# Reshaping a nanobody's interface with a PDZ domain protein

The target, a PDZ domain-containing protein from Percomorphaceae: MSKVIQKKNHWITKVNECTLVPDACGELNVELRGGAENGEFPYVGHVGEDLLLQDGKLCEGELLLEVDGLAVPGLPLYDISALVKFCNGPIRMRTVRQG

The starting binder, a 119-residue nanobody: QVQLQESGGGLVQSGGSLRLSCAASRNIGIFGREGWYRQAPGNQRELVASIFSDGSTQYVDSVKGRFTISRDIAENTVYLQMNSLNPEDTAVYYCKGIMREDYRPVQYWGKGTQVTVSS

Co-folded model of the target and the binder:
């Protein structure tokens, strides 16, 4: 019985990876929401029509796992936003769809 | 704090090879990403290659198949092997690392190393 419960957890989630390109103003054109100061897991909010993807896809509502190889769960949104601003060029994100 | 120092730049003929090194003063295993950037005169600094904490890599299209980024965690060093160089690769090459220090993200840049490719 215990093995069956743990097996289901392993098959529910699939990590998605994408690479976003900032626009000429340095904006990614995607809203990030949640974060530790809100007592929430960080996630992808509104995805703007101007979003530039070099690779992959990004959908509203995906849970945010990593930004540029750094784990972001547990961080305040302010610090996640600072990571985005530190990137000079393409930025890699890893997300997971709730499902 | 972490200091990054590049070496291995120089003058090389077209078709030649160079290996750049980026030595870190502390453990590079804590970087989420280390990358090589380059800046030619009159241009903006651009990403060339990245290596992430899980060991995966990314390259811009113009260097794919010619450049290889790698790391030696024991030596706290990241490398960029550059093969089949052409004059368009002439630039100052910079090493950058992004890490989490306490509860705050920080970034570190090296001072750069000149690569000049003659025809």
């Amino acid at each position: 019985m215990s093995k069956v419960i743990q097996k289901k957890n392993h098959w529910i989630t699939k990590v998605n990876e994408c690479t976003l390109v900032p626009d000429a103003c340095g904006e990614l054109n995607v809203e990030l929401r949640g974060g530790a100061e809100n007592g929430e897991f960080p996630y992808v909010g509104h995805v703007g029509e101007d979003l530039l993807l070099q690779d992959g896809k990004l959908c509203e509502g995906e849970l945010l796992l990593e930004v540029d190889g750094l784990a972001v769960p547990g961080l305040p949104l302010y610090d996640i936003s600072a990571l985005v601003k530190f990137c000079n060029g393409p930025i890699r994100m890893r997300t997971v769809r709730q499902g | 704090q972490v200091q990054l120092q590049e070496s291995g730049g120089g003058l090389v003929q077209s078709g030649g090879s160079l290996r750049l090194s980026c030595a870190a003063s502390r453990n590079i295993g804590i970087f989420g990403r280390e990358g090589w950037y380059r800046q030619a005169p009159g241009n903006q600094r651009e990403l060339v290659a990245s290596i992430f904490s899980d060991g995966s890599t990314q390259y811009v299209d113009s260097v794919k198949g010619r450049f290889t980024i790698s790391r030696d965690i024991a030596e706290n060093t990241v490398y960029l092997q550059m093969n089949s160089l052409n004059p368009e690769d002439t630039a100052v090459y910079y090493c950058k690392g992004i890490m989490r220090e306490d509860y705050r993200p920080v970034q570190y840049w090296g001072k750069g190393t000149q690569v000049t490719v003659s025809s």

The site centered on a target loop running from D68 to P76. Beside it lay a helix bearing D79, L83 and F86, a loop containing N88 and P90, and strands carrying T19, R92 and R94. Residues are numbered sequentially, without an antibody scheme.

All structures and binding changes came from a model's predictions, and none was measured. Each variant was built on the running best, initially the starting nanobody, and compared with it.

## Around the target's D68 loop

The first variant was Q58→T/I98→L. In CDR2, Q58 had hydrogen-bonded to target T19, while I98 in CDR3 lay against target L70. Predicted affinity sank below the running best. The model could not place this variant with confidence. Threonine may have been too short to reach T19, though leucine's different branching could also have mattered.

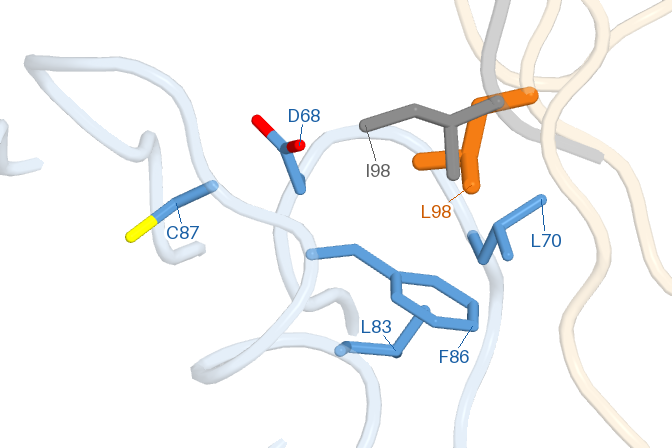
I98→L near target D68, L70 and L83, with old side chains gray, new ones orange and target residues blue. Here and below, any dashes link polar atoms that lie close in one sampled model; the description keeps to bonds found in a majority of the models.

G32→T/R33→F changed CDR1, where G32 grazed target D68, G69 and L70. R33 formed a salt bridge and a backbone hydrogen bond with target D68, and also bonded to the target's P90 backbone. Under this pair, modelled binding was far worse. No reliable pose emerged. Phenylalanine cannot replace a salt bridge, and threonine may have crowded the loop.

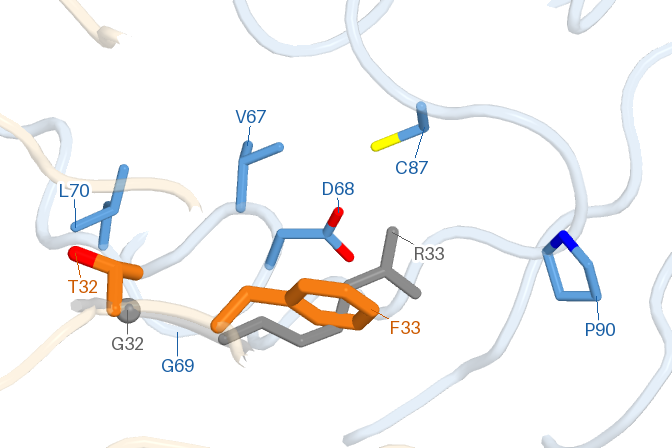
G32→T/R33→F overlaid on the earlier pose, near target D68, G69 and P90.

In F52→A/Y103→R, CDR2's F52 had rested on target D68 and R92, and CDR3's Y103 had brushed target L75 and D79. The mutant was expected to bind far less avidly than the running best. Its position was uncertain, but losing the broad phenyl surface was a plausible cost.

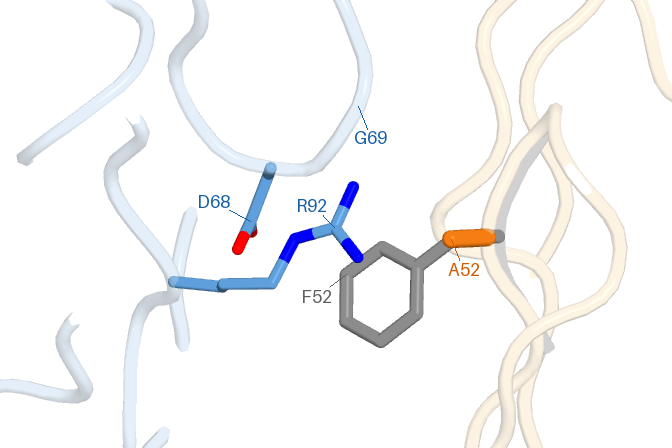
F52→A overlaid on the earlier pose, beside target D68, G69 and R92.

F31→Y/S53→R paired a CDR1 residue lacking stable target contacts with a CDR2 serine that hydrogen-bonded to the target's G69 backbone. The variant showed far poorer predicted binding. Both side chains had grown, but without a trustworthy pose neither could be blamed.

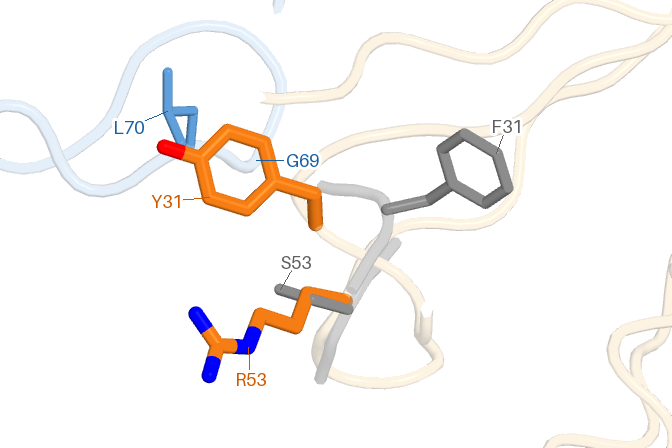
F31→Y/S53→R near target G69 and L70.

F31→Y/G32→E again replaced the noncontacting F31, now with the glycine that skimmed the target's D68 loop. The computed verdict was strongly detrimental. The model found no convincing arrangement. Glutamate might have been repelled by target D68, although F31→Y, shared with the previous variant, remained a suspect.

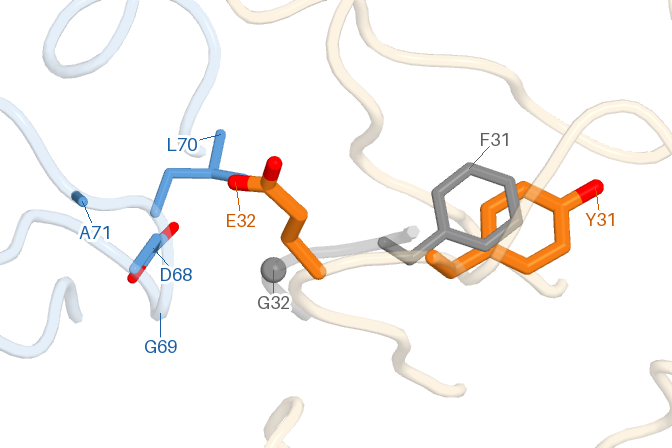
F31→Y/G32→E overlaid on the earlier pose, near target D68, G69 and L70.

S53→K/Y103→N replaced the serine bonded to target G69 and the tyrosine at the edge of target L75 and D79. Placed in the running best, the pair shifted predicted binding very favorably and was carried forward.

K53 made no lasting contact, and N103 only brushed target G74, L75, P76 and D79. Elsewhere, binder R100 gained a hydrogen bond to the target's P73 backbone, P105 reached target L75, and F52 traded target D68 for G69, while some contacts with target F86 disappeared. The benefit may have come indirectly, through reseated loops.

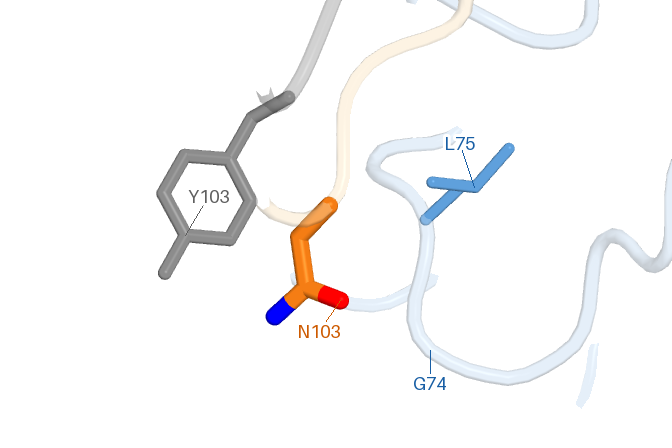
Y103→N beside target G74 and L75.

## The target's loop and its flanking helix

F52→L/R100→V altered the ring lying on target G69 and R92, and a CDR3 arginine that rested on target L75 and hydrogen-bonded to the A71 and P73 backbone. Predicted affinity fell far below the running best.

The pose shifted, putting L52 on target D68 and R92, and V100 on target L70. Binder D54 lost its salt bridge to target R94 and approached the like-charged target E17. Valine's inability to make side-chain hydrogen bonds probably contributed.

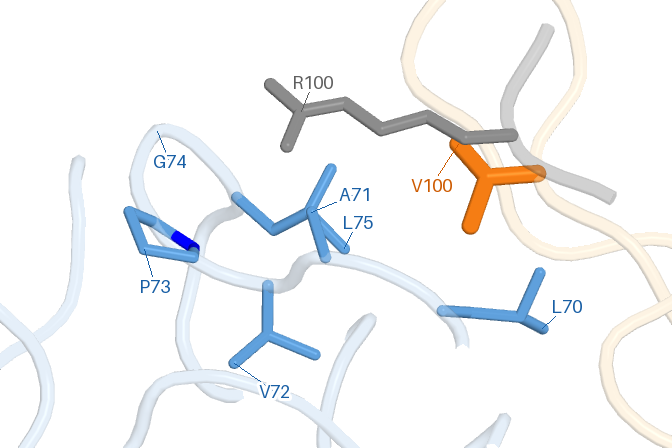
R100→V beside the target loop from L70 to L75.

R33→H/I98→K changed the partners of target D68 and L70, respectively. Under these replacements, computed binding was much worse. No pose was dependable. Histidine, short and mostly neutral, would be a poor salt-bridge partner, and lysine would bring charge against a hydrophobic leucine.

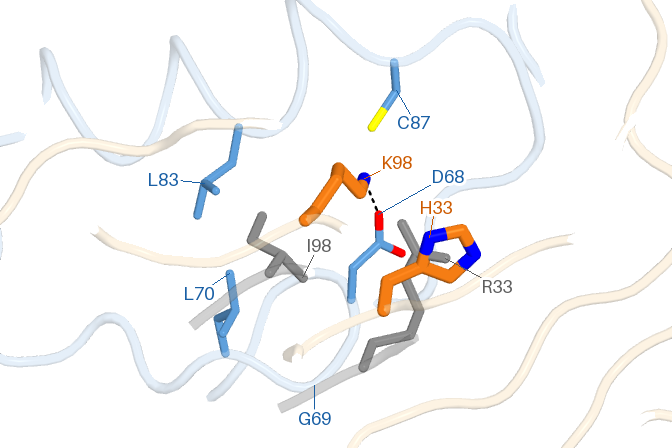
R33→H/I98→K near target D68, L70 and L83.

G32→S/M99→Y involved two marginal contacts: G32 with target G69 and L70, and CDR3's M99 with target L70. The mutant was predicted to bind far less avidly than the running best.

The binder moved, leaving S32 grazing target D68 and L83, and Y99 without a stable partner. Binder I98 left target L70, and D54's bridge to target R94 broke. Perhaps position 32 needed glycine's flexibility, though it was never changed alone.

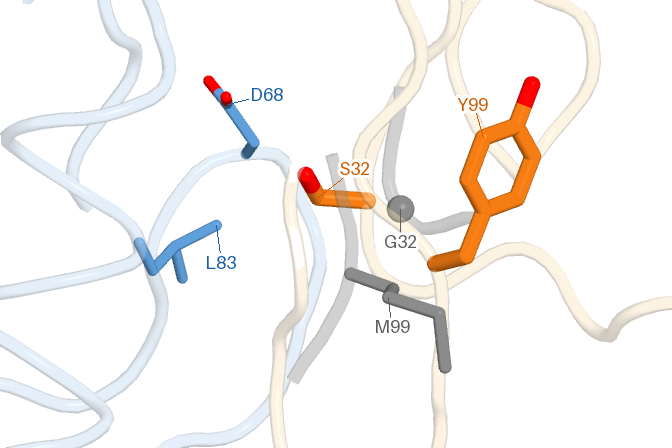
G32→S/M99→Y near target D68 and L83, with the old binder overlaid on the new pose.

R33→Q/P105→K replaced the arginine paired with target D68 and a CDR3 proline nestled against target L75, D79 and L83. This variant showed much poorer modelled binding. It could not be positioned reliably. Glutamine removed a charge pair, while lysine was probably too long and polar for the leucine patch.

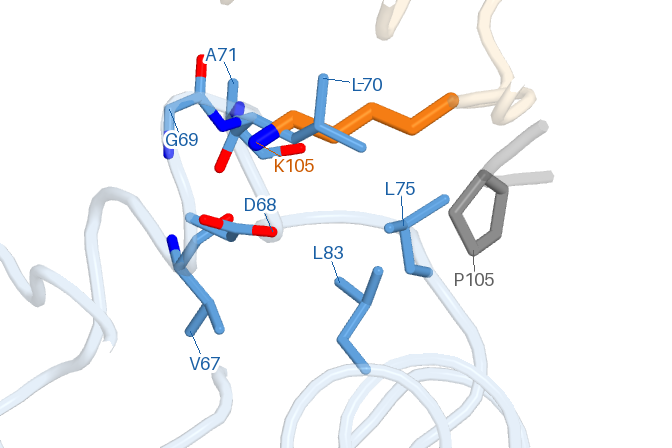
P105→K overlaid on the earlier pose, near target L70, L75 and L83.

## The target's D68 and R92 surface

R33→K/F52→N changed both the salt bridge to target D68 and the ring on target G69 and R92. The predicted effect was inconsequential, and the running best stayed.

The pose, however, was different. K33 still paired with D68 but also lay on target L83 and F86, while N52 touched D68. Keeping the positive charge may have made this alternative possible.

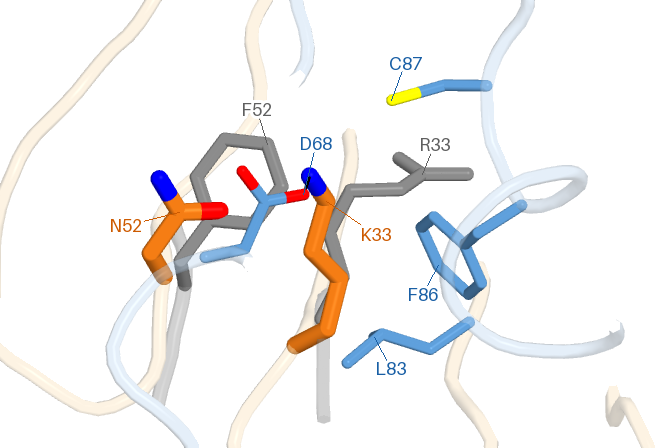
R33→K/F52→N near target D68, L83 and F86, with the old binder overlaid on the new pose.

R33→Y/F52→W put large aromatics at those same positions, facing target D68, G69 and R92. In the running best, they shifted computed binding very unfavorably. No credible pose resulted. The charge at 33 was gone again, and tryptophan may have added crowding.

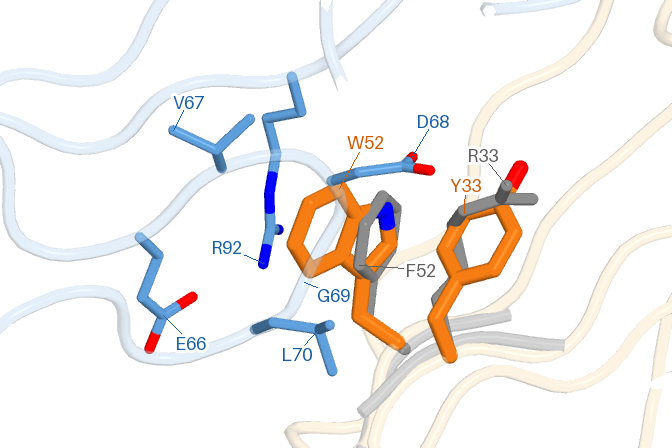
R33→Y/F52→W overlaid on the earlier pose, near target D68, G69 and R92.

F52→T/M99→W replaced the ring on target G69 and R92 and the methionine skimming target L70. Predicted affinity dropped far below the running best. With the placement unresolved, either lost packing at 52 or extra bulk at 99 could have been responsible.

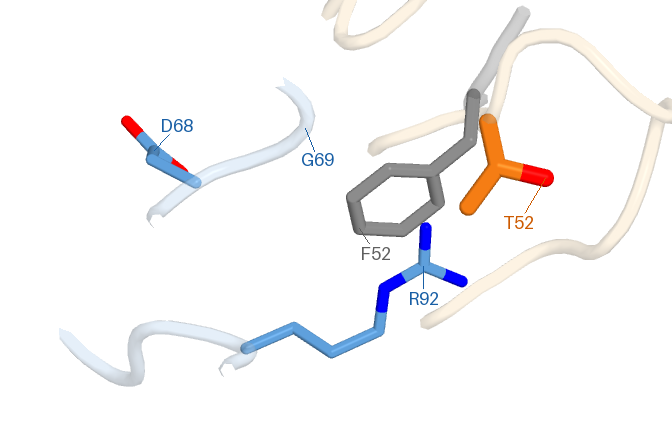
F52→T overlaid on the earlier pose, beside target D68, G69 and R92.

F52→Y/S56→F changed two CDR2 partners of target R92, which F52 lay against and S56 hydrogen-bonded to. Under this pair, modelled binding was worse.

Y52 kept its packing, added target D68 and bonded to the R92 backbone, but F56 could only lean on R92. Binder D54 and Q58 lost their links to target R94 and T19. The bulky F56 may have disrupted this polar network.

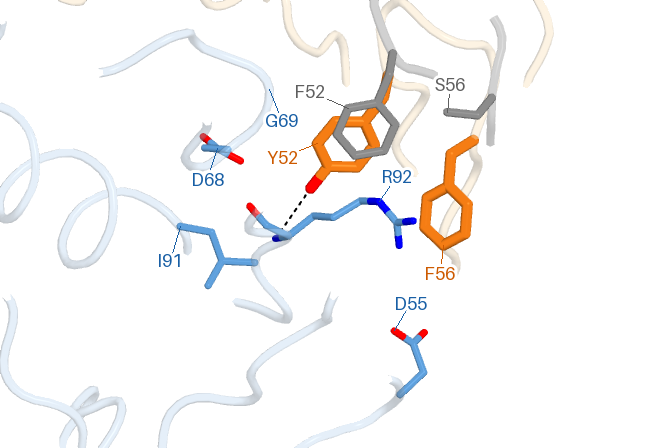
F52→Y/S56→F near target D68, G69 and R92.

## CDR3 on the helix, CDR2 on the strands

D102→G/P105→A changed a CDR3 aspartate with no persistent contact and the proline on target L75, D79 and L83. The mutant was expected to bind more avidly, and it became the running best.

G102 stayed clear of the target. A105 still lay against D79 and L83, and its backbone now hydrogen-bonded to D79, plausibly because alanine has the amide hydrogen that proline lacks. Binder K96 regained a bond to the target's F86 backbone, while I98 moved from target L70 to D68. Glycine's flexibility may also have helped.

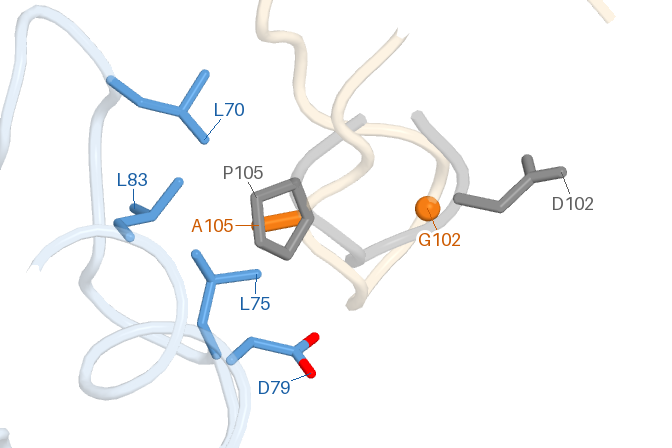
D102→G/P105→A near target L75, D79 and L83.

D54→W/R104→P replaced two salt-bridge partners. D54 had paired with target R94, and R104 with target D79 while resting on target P76. The variant showed far poorer predicted binding. The model settled on no firm pose, perhaps because both charge pairs were gone and proline constrained CDR3.

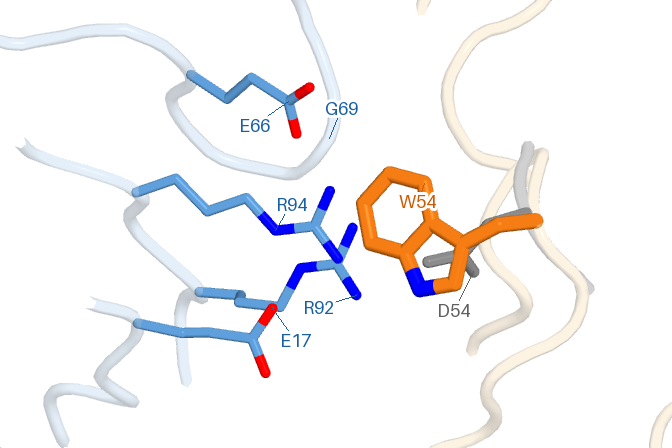
D54→W overlaid on the earlier pose, near target E17, R92 and R94.

S56→L/A105→S altered the serine bonded to target R92 and the alanine on target D79 and L83. The computed verdict was detrimental.

S105 retained alanine's contacts and added a bond to the D79 backbone, whereas L56 merely rested on R92. Framework residues Y37 and L47 lost contacts with target N88. As with S56→F, the missing hydroxyl at 56 was a likely cost.

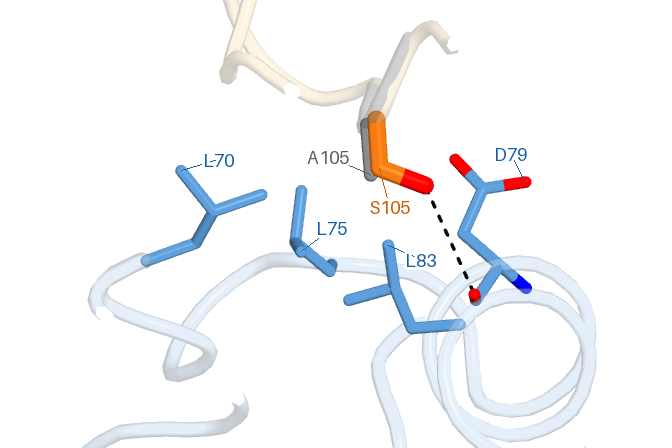
A105→S beside target L75, D79 and L83.

I98→L/A105→P changed the isoleucine on target D68 and L83, and the alanine whose backbone bonded to target D79. Placed in the running best, the pair shifted predicted binding unfavorably.

L98 kept its contacts and added target L70. P105 touched target L75 and D79 but lost L83 and the hydrogen bond, and binder K96 released target F86. This supported a role for the free amide at 105, although I98→L had also appeared in an earlier losing variant.

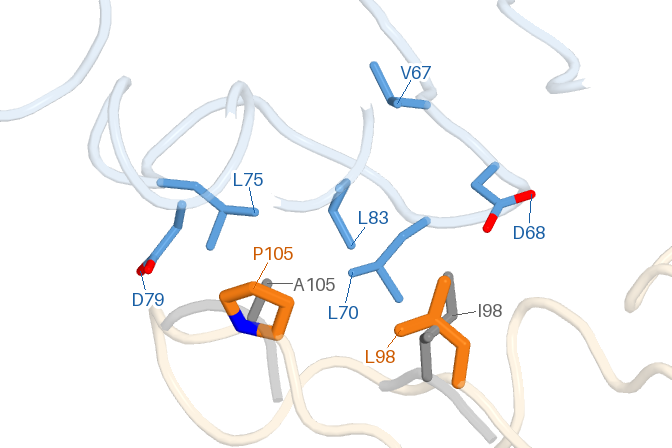
I98→L/A105→P near target L70, D79 and L83.

F52→Y/R100→H replaced the ring on target D68, G69 and R92, and the arginine that lay on target L70 and L75 and bonded to the A71 and P73 backbone. Predicted affinity stayed about level, so the pair was not kept.

Y52 preserved the ring's contacts. H100 retained the packing and the A71 bond, though not the P73 bond. Tyrosine's apparent tolerance here pointed toward S56→F as the earlier liability.

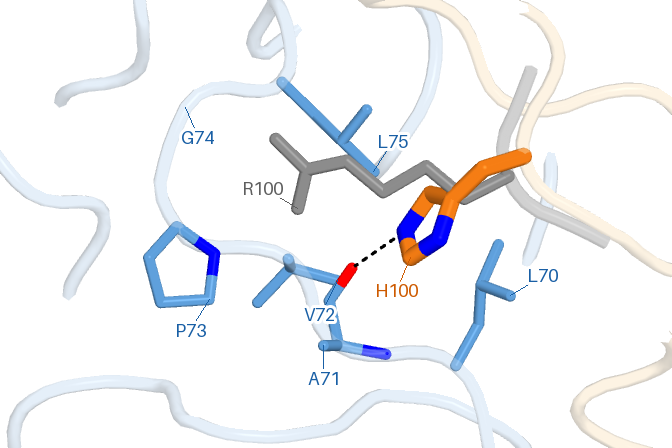
R100→H beside target L70, A71, P73 and L75.

## What the target favors

The overall best carried S53→K/D102→G/Y103→N/P105→A and was predicted to bind far better than the start, with moderate confidence in its interface.

Its sequence: QVQLQESGGGLVQSGGSLRLSCAASRNIGIFGREGWYRQAPGNQRELVASIFKDGSTQYVDSVKGRFTISRDIAENTVYLQMNSLNPEDTAVYYCKGIMREGNRAVQYWGKGTQVTVSS

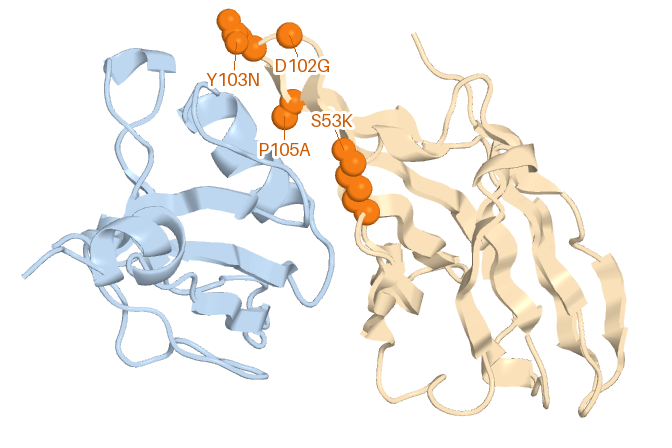
The final complex, with the target pale blue, the binder pale orange and side chains differing from the start as orange spheres.

Because replacements came in pairs, individual preferences remain inferences. The predictions favor three charge pairs: a positive residue at binder 33 for target D68, D54 for target R94, and R104 for target D79. In this pose they favor phenylalanine or tyrosine at binder 52, with polar S56 and Q58 facing target R92 and T19.

In CDR3, they favor isoleucine at 98 and a hydrogen-bond donor at 100, arginine or histidine, that can also pack along the target's L70 to L75 loop. Position 105 appears to suit a small residue with a free backbone amide, against target D79 and L83. Binder K96 and the framework complete the interface at target F86 and N88.

The predictions argue against neutralizing binder position 33, adding a side chain at 32, putting hydrophobic residues at 56 or large aromatics at 99, and placing lysine at 98 or 105. They favor keeping K53, G102 and N103, whose value, if any, probably lies in how they seat the loops.